Biochemist: What are we starting from, and how does it sit?

Structural biologist: An antibody Fv against a CopG family ribbon-helix-helix protein from Desulfolutivibrio. Structures and outcomes alike are computed, not measured in the lab.

Biochemist: The target sequence is: MNAYPALFERNEKGGFVVSFPDLPGCFTEGDTEVEAMTMAVDAMDGYLGLLRSNGEDVPVPSPLSGVAVPPGGFLALVPVPGNDPEPIPVRISVSINQKLLTDIDRRAKREGMTRSGFLAAGARQLLRQLQE

The starting Fv, numbered sequentially along each chain, is: VH: EVQLQESGPSLVKPSQTLSLTCSVTGDSIINWIWSWIRKFPGNKLEYMGYIEDDDDTTYHPSLKSRISITRDTSKNQYYLQLNSVTTEDTATYYCARGNGEYWGQGTSVTVSS VL: DIVLTQSPATLSVTPGDSVSLSCRASQSVGDELHWYQQKSHESPRLLIKYATESISGIPSRFSGSGSGTDFTLSINSVETEDFGMYFCQQVKSYPYTFGGGTKLEIK

Here is the predicted structure of the unmutated complex.
């Protein structure tokens, strides 16, 4: 997941103005830290979307340690929403008992799933059951 | 909520290629079977084919020589390409998931000179 | 190809009536038959999967029965929103096929 550093500075009204060192001209504001973060996500997403639609390269995010902070401000990483897609599928090899695999495939078809979809759903269910 | 939306041209000339996109939101297109179905004038439905993991496809035998179903997991979209269309390909085209629990709204395509 | 024959072609009823729609397959499809509703200008809606399995969000007045070659969709106490086309689909053998449909209309 990519994220860009953003500078949050208090304005005269007690809210926040947000700027992005790596994204010239990308600004927003919010009345609270949470609202400002929400607005920052939206502003950044729109900015990056415009760059892509124009065929322009998206800037590489700077590390937080490389960004100067004026007095009274703070930095936060603003994650790129919706452009951090589901993890890219990875091809793997596994050994599974033949009878079990037949049952998996039969049930997967009946549910409108693929073999991988059925296995992933089962794994997600087991992971939820085992959380501490 | 899972949603499907077809997009593409509403008018195609005979002998051209019909290309449609199904955009999926609310879930990833991996791990499910995705299909194209069309409805002809007169309420006749035809299951055209489907795509699954590893881009494996299965097509209606009458369409096999001219149909292609593909997907782009990074865009969460899958596609229909139907080559060499004739007026008999005029229909409403639907995308659907799995056992037909989710359908797109359908897109009307007319093949005409 | 497996041919599905739906009957009657048109069924005229009064709201509150109970009705049955028939789908017959040219060869056995086991339980691998689905029922859809399609109203004017809408997409098909899955009502029943695998002959008898209910679908979340579908009113309980819809039920399916049968196996093999003879299948029935039952609507107990038809409501005005139920009028439209009804299709069966077999998913036993590729190419998957649909029936010709039954039109349910107000009397």
């Amino acid at each position: 997941m990519n994220a860009y550093p953003a500078l949050f500075e208090r304005n005269e009204k007690g809210g926040f103005v947000v700027s992005f060192p790596d994204l010239p001209g990308c600004f927003t504001e919010g009345d609270t830290e949470v609202e400002a973060m929400t607005m920052a996500v939206d502003a950044m997403d729109g900015y990056l979307g415009l760059l892509r639609s124009n065929g322009e390269d998206v800037p590489v995010p700077s590390p937080l340690s490389g960004v100067a902070v004026p007095p009274g401000g703070f930095l936060a990483l603003v994650p790129v929403p919706g452009n951090d897609p589901e993890p890219i599928p990875v091809r793997i090899s596994v050994s599974i008992n033949q009878k079990l695999l037949t049952d998996i495939d039969r049930r997967a078809k009946r549910e409108g799933m693929t073999r991988s979809g059925f296995l992933a759903a089962g794994a997600r269910q087991l992971l939820r059951q085992l959380q501490e | 909520e899972v949603q499907l939306q077809e997009s593409g041209p509403s008018l195609v000339k005979p002998s051209q290629t019909l290309s449609l996109t199904c955009s999926v939101t609310g879930d990833s297109i991996i791990n499910w079977i995705w299909s194209w179905i069309r409805k002809f004038p007169g309420n006749k439905l035809e299951y055209m084919g489907y795509i699954e993991d590893d881009d494996d496809t299965t097509y209606h035998p009458s369409l096999k020589s001219r149909i292609s179903i593909t997907r782009d997991t990074s865009k969460n979209q899958y596609y229909l390409q139907l080559n060499s269309v004739t007026t008999e390909d005029t229909a409403t085209y639907y995308c659907a998931r799995g056992n037909g629990e989710y359908w797109g709204q359908g897109t009307s395509v007319t093949v005409s000179s | 190809d497996i041919v599905l024959t739906q009957s009657p072609a048109t069924l005229s009823v009064t709201p509150g009536d109970s009705v049955s729609l028939s789908c017959r397959a040219s060869q056995s499809v086991g339980d691998e038959l689905h029922w859809y509703q399609q109203k004017s200008h809408e997409s098909p809606r899955l009502l029943i999967k695998y002959a008898t399995e209910s679908i979340s969000g579908i009113p309980s007045r819809f039920s399916g029965s049968g196996s093999g070659t003879d299948f029935t969709l039952s609507i107990n106490s038809v409501e005005t929103e139920d009028f439209g086309m009804y299709f069966c689909q077999q998913v036993k053998s590729y190419p998957y096929t649909f029936g010709g449909g039954t039109k349910l209309e107000i009397k």

Structural biologist: Heavy CDR-H1 lies along the target's Gly112–Thr114 loop, with backbone hydrogen bonds from heavy Asn31 to Thr114 and heavy Ile33 to Gly112. Heavy Asp54 pairs with target Arg91, while light Asp31, Tyr50 and Glu53 gather around target Arg110.

Biochemist: Would you expect light Thr52Ser to help it engage?

Structural biologist: No, predicted engagement seems unaffected. Neither side chain at this CDR-L2 position has a steady target contact, so the lost methyl probably matters little. The baseline stays.

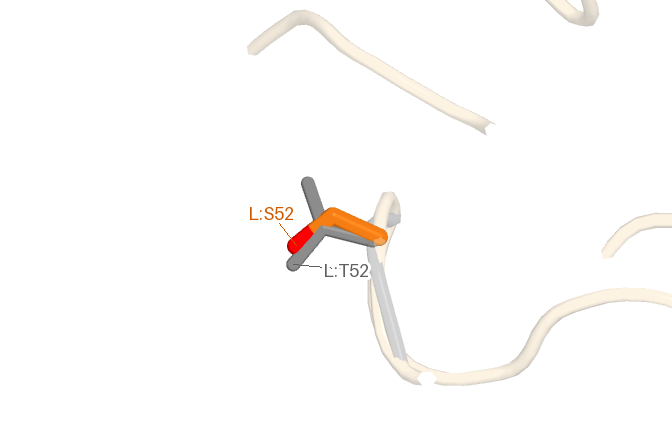
Light Thr52Ser, with old side chains gray, new ones orange and target residues blue in these close-ups, though none of the target is near enough to appear here. In every panel, a dashed line is a polar contact in that particular model; the discussion ignores those that don't recur across predictions.

Biochemist: Is heavy Asn99Asp bad news for binding?

Structural biologist: No, it's very good news in the prediction, and becomes the baseline. This CDR-H3 residue gives up its hydrogen bond to the target's Arg110 backbone and only grazes Glu111 and Gly112. Elsewhere, heavy Ile30 gains a hydrogen bond to target Thr114, heavy Ile33 packs against target Lys109, and heavy Tyr50 hydrogen-bonds to that lysine. The benefit may come from this resettling more than from the aspartate's own contacts.

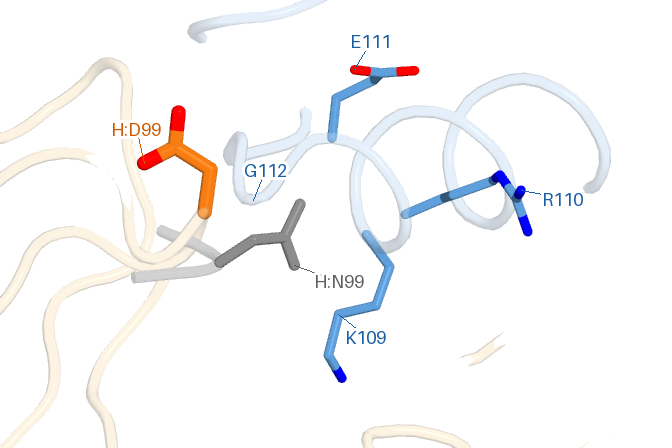
Heavy Asn99Asp beside target Lys109, Arg110, Glu111 and Gly112.

Biochemist: Your verdict on heavy Ser28Val with heavy Gly98Ser: help, hindrance or neither?

Structural biologist: Neither, as modelled. In CDR-H1, Val28 just brushes target Glu86, where serine had no steady contact. In CDR-H3, Ser98 skims target Gly112 as glycine did. Neither change is kept.

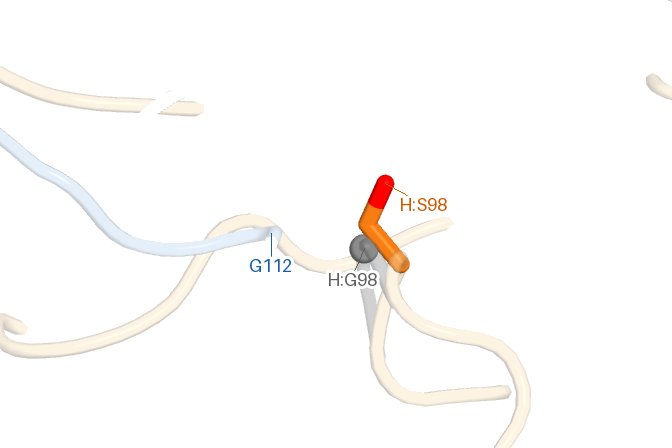
Heavy Gly98Ser near target Gly112.

Biochemist: What are heavy Asn31Tyr and heavy Gly100Gln likely to do?

Structural biologist: Likely enhance predicted binding, and both join the baseline. Tyr31 keeps the backbone bonds to target Thr114 and extends its packing from Gly117 to Ala120. Those small helix residues plausibly leave room for a ring. Position 100 in CDR-H3 has no steady contact before or after, but the changes come together, so neither earns sole credit.

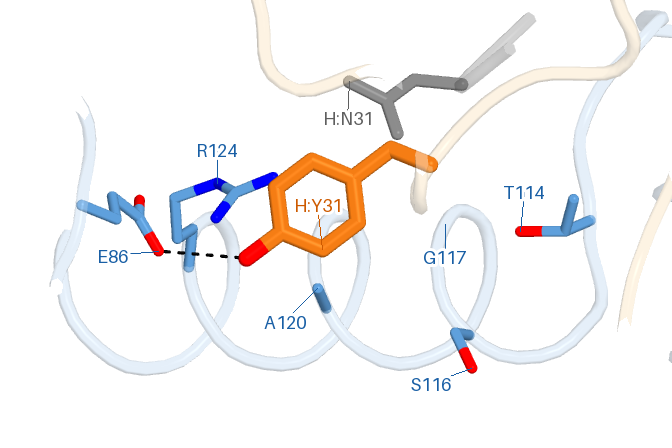
Heavy Asn31Tyr with target Thr114, Ser116, Gly117, Ala120 and Arg124.

Biochemist: Does light Tyr50Ile tend to improve binding or spoil it?

Structural biologist: It's predicted to spoil it, so tyrosine stays. That CDR-L2 tyrosine packs against target Arg110 and hydrogen-bonds to its backbone. Isoleucine hardly reaches it, and light Glu53 loses its salt bridge to the same arginine. The ring may hold Arg110 in place for that pairing.

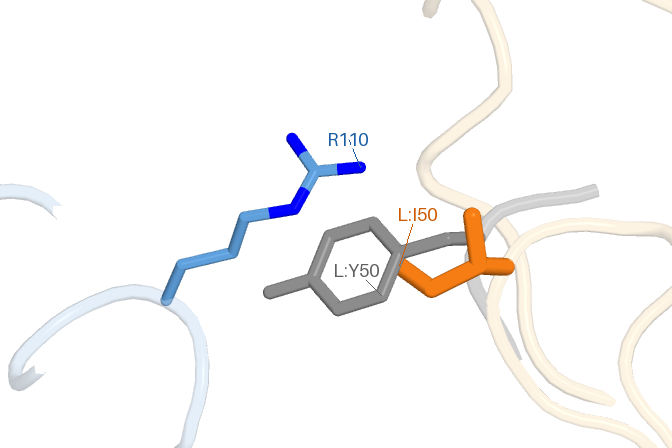
Light Tyr50Ile beside target Arg110.

Biochemist: Give me a call on heavy Tyr31Ile, light Asp31Pro and light Tyr50Phe: keep, cut or indifferent?

Structural biologist: Cut; computed binding worsens sharply. Heavy Ile31 retains the backbone bonds but loses target Ala120. Proline removes the CDR-L1 salt bridge to target Arg110. Phenylalanine still packs on that arginine but lacks the hydroxyl for the hydrogen bond. Any of these losses could contribute.

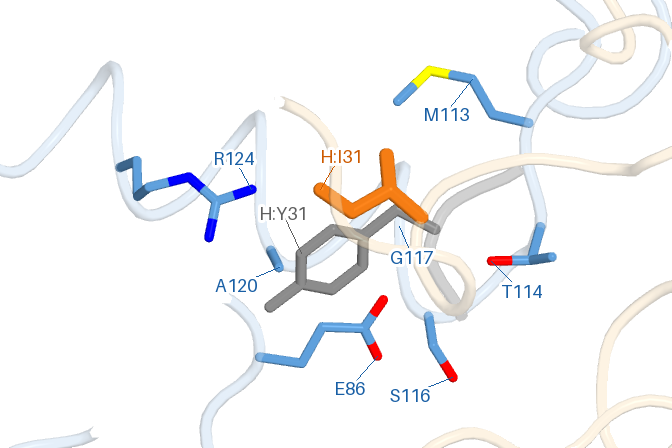
Heavy Tyr31Ile with target Thr114, Gly117, Ala120 and their neighbours.

Biochemist: Would you expect heavy Tyr31Leu, Ile33Val and Asp54Ser to help?

Structural biologist: No, they should greatly hinder predicted engagement, so the baseline stands. Leu31 misses target Ala120, the shorter Val33 loses packing against Lys109 and Met113, and Ser54 in CDR-H2 gives up the salt bridge to Arg91. The pose shifts, and heavy Tyr50 lets go of target Lys109. The blame can't be apportioned.

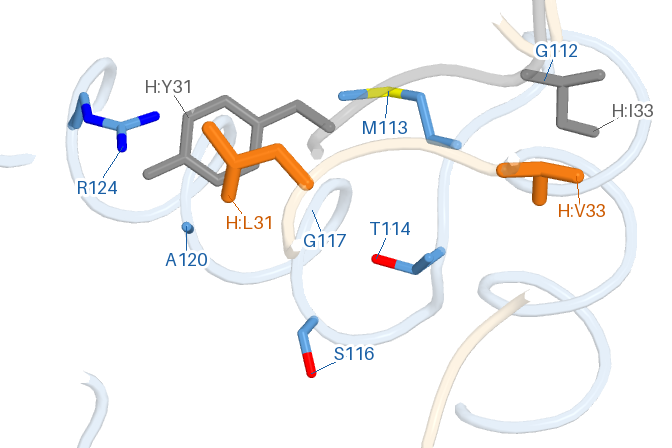
Heavy Tyr31Leu and Ile33Val along target Gly112–Thr114, Gly117 and Ala120.

Biochemist: Are heavy Ile30Lys and Ile33Thr bad news?

Structural biologist: Yes, very bad news in the model, and both are dropped. Lys30 preserves the contacts with target Pro89 and Thr114. Thr33 adds a hydrogen bond to the Gly112 backbone but loses isoleucine's packing on Lys109, Gly112 and Met113. Heavy Tyr50 also loses Lys109, and heavy Tyr31 trades Ala120 for Ser116. I suspect a small polar residue can't replace the hydrocarbon bulk at 33, though it isn't tested alone.

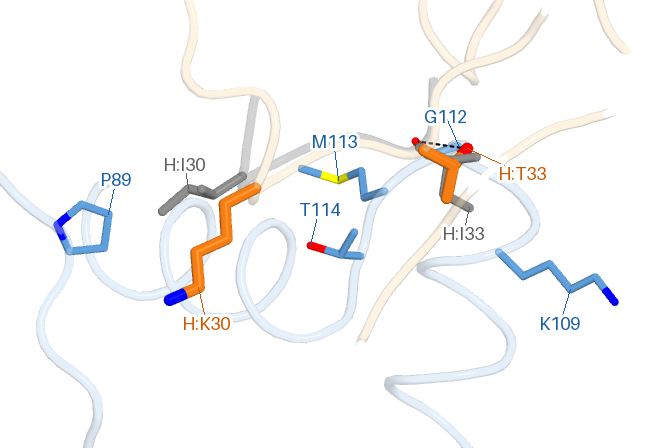
Heavy Ile30Lys and Ile33Thr with target Pro89, Lys109 and Gly112–Thr114.

Biochemist: What's your verdict on heavy Trp32Val, heavy Asp99Asn and light Tyr50Asn?

Structural biologist: A major predicted hindrance; none is kept. In the baseline, heavy Trp32 rests on target Gly112 and Met113, heavy Asp99 grazes the loop, and light Tyr50 holds Arg110. Removing two aromatics could be costly, but the variant can't be placed reliably, so its contacts are unknown.

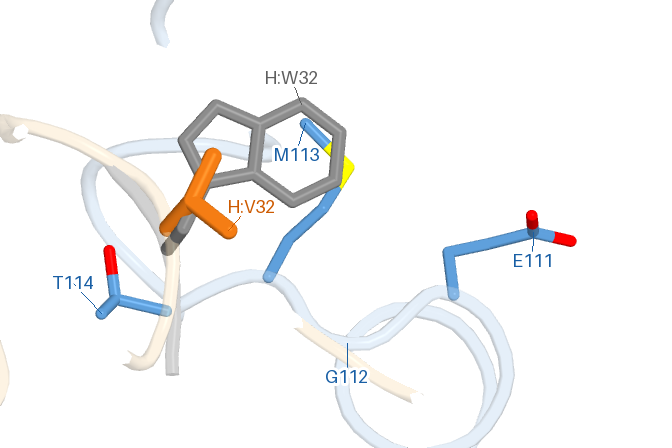
Heavy Trp32Val with target Glu111, Gly112, Met113 and Thr114.

Biochemist: What's heavy Gly98Asp likely to do?

Structural biologist: Likely diminish computed binding, so it's discarded. Both residues only skim target Gly112, and the contacts don't explain the drop. Another negative charge beside heavy Asp99 and near target Glu111 might be unwelcome.

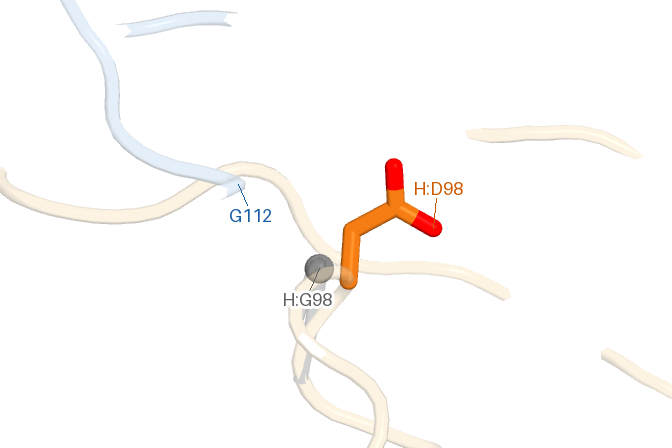
Heavy Gly98Asp near target Gly112, with the old binder overlaid on the new pose.

Biochemist: Do heavy Glu52Gln and light Tyr50Thr improve binding or spoil it?

Structural biologist: They're expected to spoil it, leaving the baseline unchanged. Gln52 in CDR-H2 loses glutamate's faint contact with target Lys109, and heavy Tyr50 stops packing there. Light Thr50 scarcely meets target Arg110, and the light Glu53 salt bridge disappears again. That echoes the isoleucine variant, though the heavy change may contribute too.

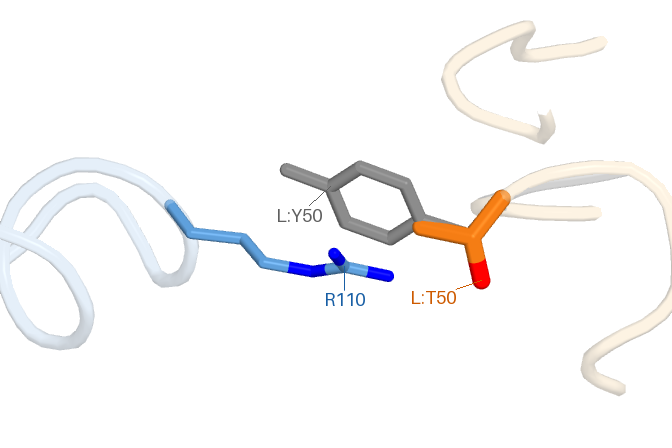
Light Tyr50Thr beside target Arg110, with the old binder overlaid on the new pose.

Biochemist: Keep, cut or indifferent on heavy Gly98Leu, heavy Asp99Asn and light Tyr94Asp?

Structural biologist: Keep; predicted binding improves, making this the baseline. Leu98 lightly touches target Lys109 and Glu111 as well as Gly112. Asn99, whose amide can donate hydrogen bonds as aspartate cannot, engages the backbone of Lys109 and Arg110. Heavy Gln100 now bonds to the Glu111 backbone, and heavy Ile33 adds packing on Thr114. Light position 94, in CDR-L3, has no steady contact either way. Since aspartate won earlier, the preference at 99 may depend on its neighbours, but no change is isolated here.

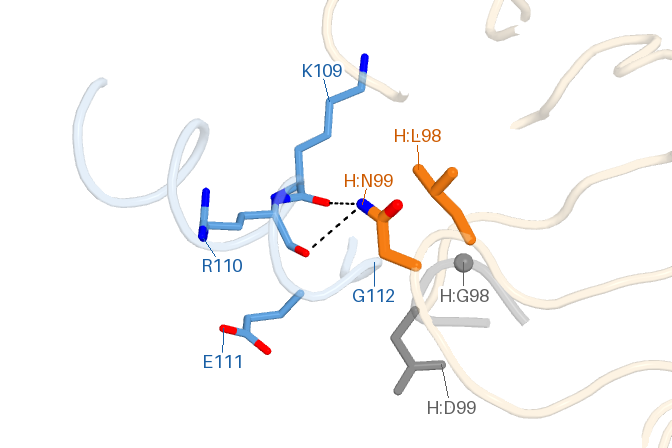
Heavy Gly98Leu and Asp99Asn beside target Lys109–Gly112.

Biochemist: Would you expect heavy Tyr31Phe, Ile33Leu and Leu98Gln to help?

Structural biologist: No, modelled engagement suffers badly, so we drop them. In this baseline, Tyr31 also packs against target Arg124 and hydrogen-bonds to it. Phe31, without the hydroxyl, loses Arg124 and Ala120 and lies against Ser116 and Gly117. Leu33 keeps isoleucine's contacts, while Gln98 loses its slight touch on Lys109 and heavy Tyr50 stops packing there. The hydroxyl is a plausible factor, but unproven.

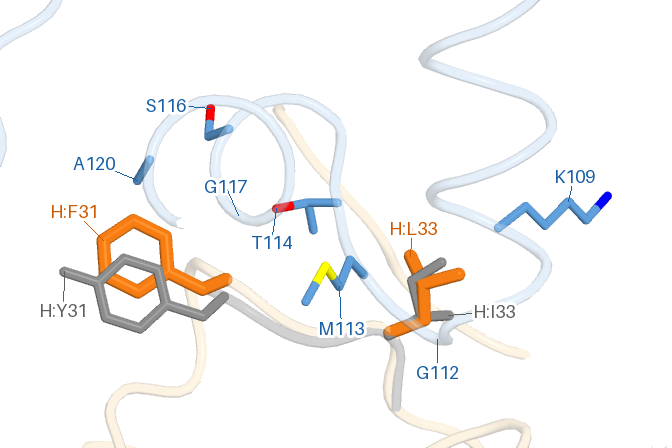
Heavy Tyr31Phe and Ile33Leu with target Lys109, Gly112–Thr114, Ser116, Gly117 and Ala120.

Biochemist: Is heavy Ile33Leu with heavy Asn99Ile bad news?

Structural biologist: Yes, bad news for predicted binding, and the baseline holds. Leu33 loses target Thr114 this time. Ile99 packs on Glu111 and Gly112, but its side chain can't make asparagine's hydrogen bonds. Heavy Gln100 loses its bond to Glu111, and heavy Trp32 its packing on Gly112. This edge of the loop may suit polar partners better.

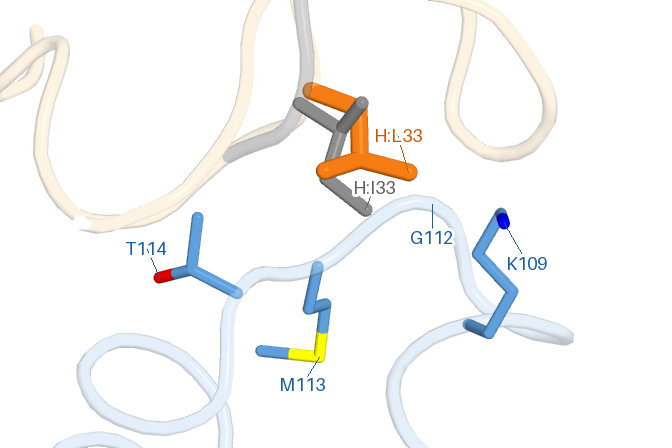
Heavy Ile33Leu with target Lys109, Gly112, Met113 and Thr114.

Biochemist: Which design comes out best overall?

Structural biologist: The one carrying heavy Asn31Tyr, Gly98Leu and Gly100Gln plus light Tyr94Asp, with heavy 99 back at asparagine. Its predicted binding is far better than the start's, with moderate confidence in the interface.

Its sequence is: VH: EVQLQESGPSLVKPSQTLSLTCSVTGDSIIYWIWSWIRKFPGNKLEYMGYIEDDDDTTYHPSLKSRISITRDTSKNQYYLQLNSVTTEDTATYYCARLNQEYWGQGTSVTVSS VL: DIVLTQSPATLSVTPGDSVSLSCRASQSVGDELHWYQQKSHESPRLLIKYATESISGIPSRFSGSGSGTDFTLSINSVETEDFGMYFCQQVKSDPYTFGGGTKLEIK

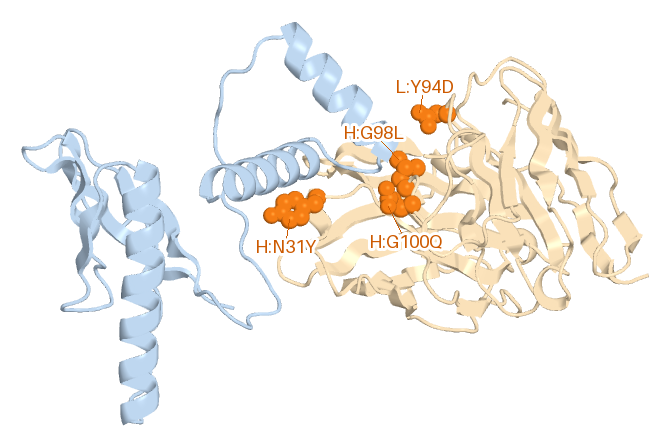
The final complex, with the target pale blue, the binder pale orange and side chains that differ from the start as orange spheres.

Biochemist: So what does this target want from a binder?

Structural biologist: The predictions favor backbone pairing between CDR-H1 and target Gly112–Thr114, backed by bulky side chains: heavy Trp32 and Ile33 on the loop, and heavy Tyr31 reaching along the helix to Ala120 and Arg124.

They also favor acids and tyrosines around the target's basic residues. Light Asp31, Tyr50 and Glu53 hold Arg110, heavy Tyr50 and Glu52 meet Lys109, and heavy Asp54 pairs with Arg91. Heavy Asp53 hydrogen-bonds to Arg115 and Ser116. Alongside heavy Leu98, amides at heavy 99 and 100 suit the exposed backbone of target Lys109–Glu111.

The clearest things to avoid are losing the ring at light 50 and putting aspartate at heavy 98, each predicted to hurt on its own. Replacing heavy Tyr31, Trp32 or Ile33, removing the salt-bridging acids, or making heavy 99 hydrophobic also looks unfavorable, though that evidence comes only from combined changes.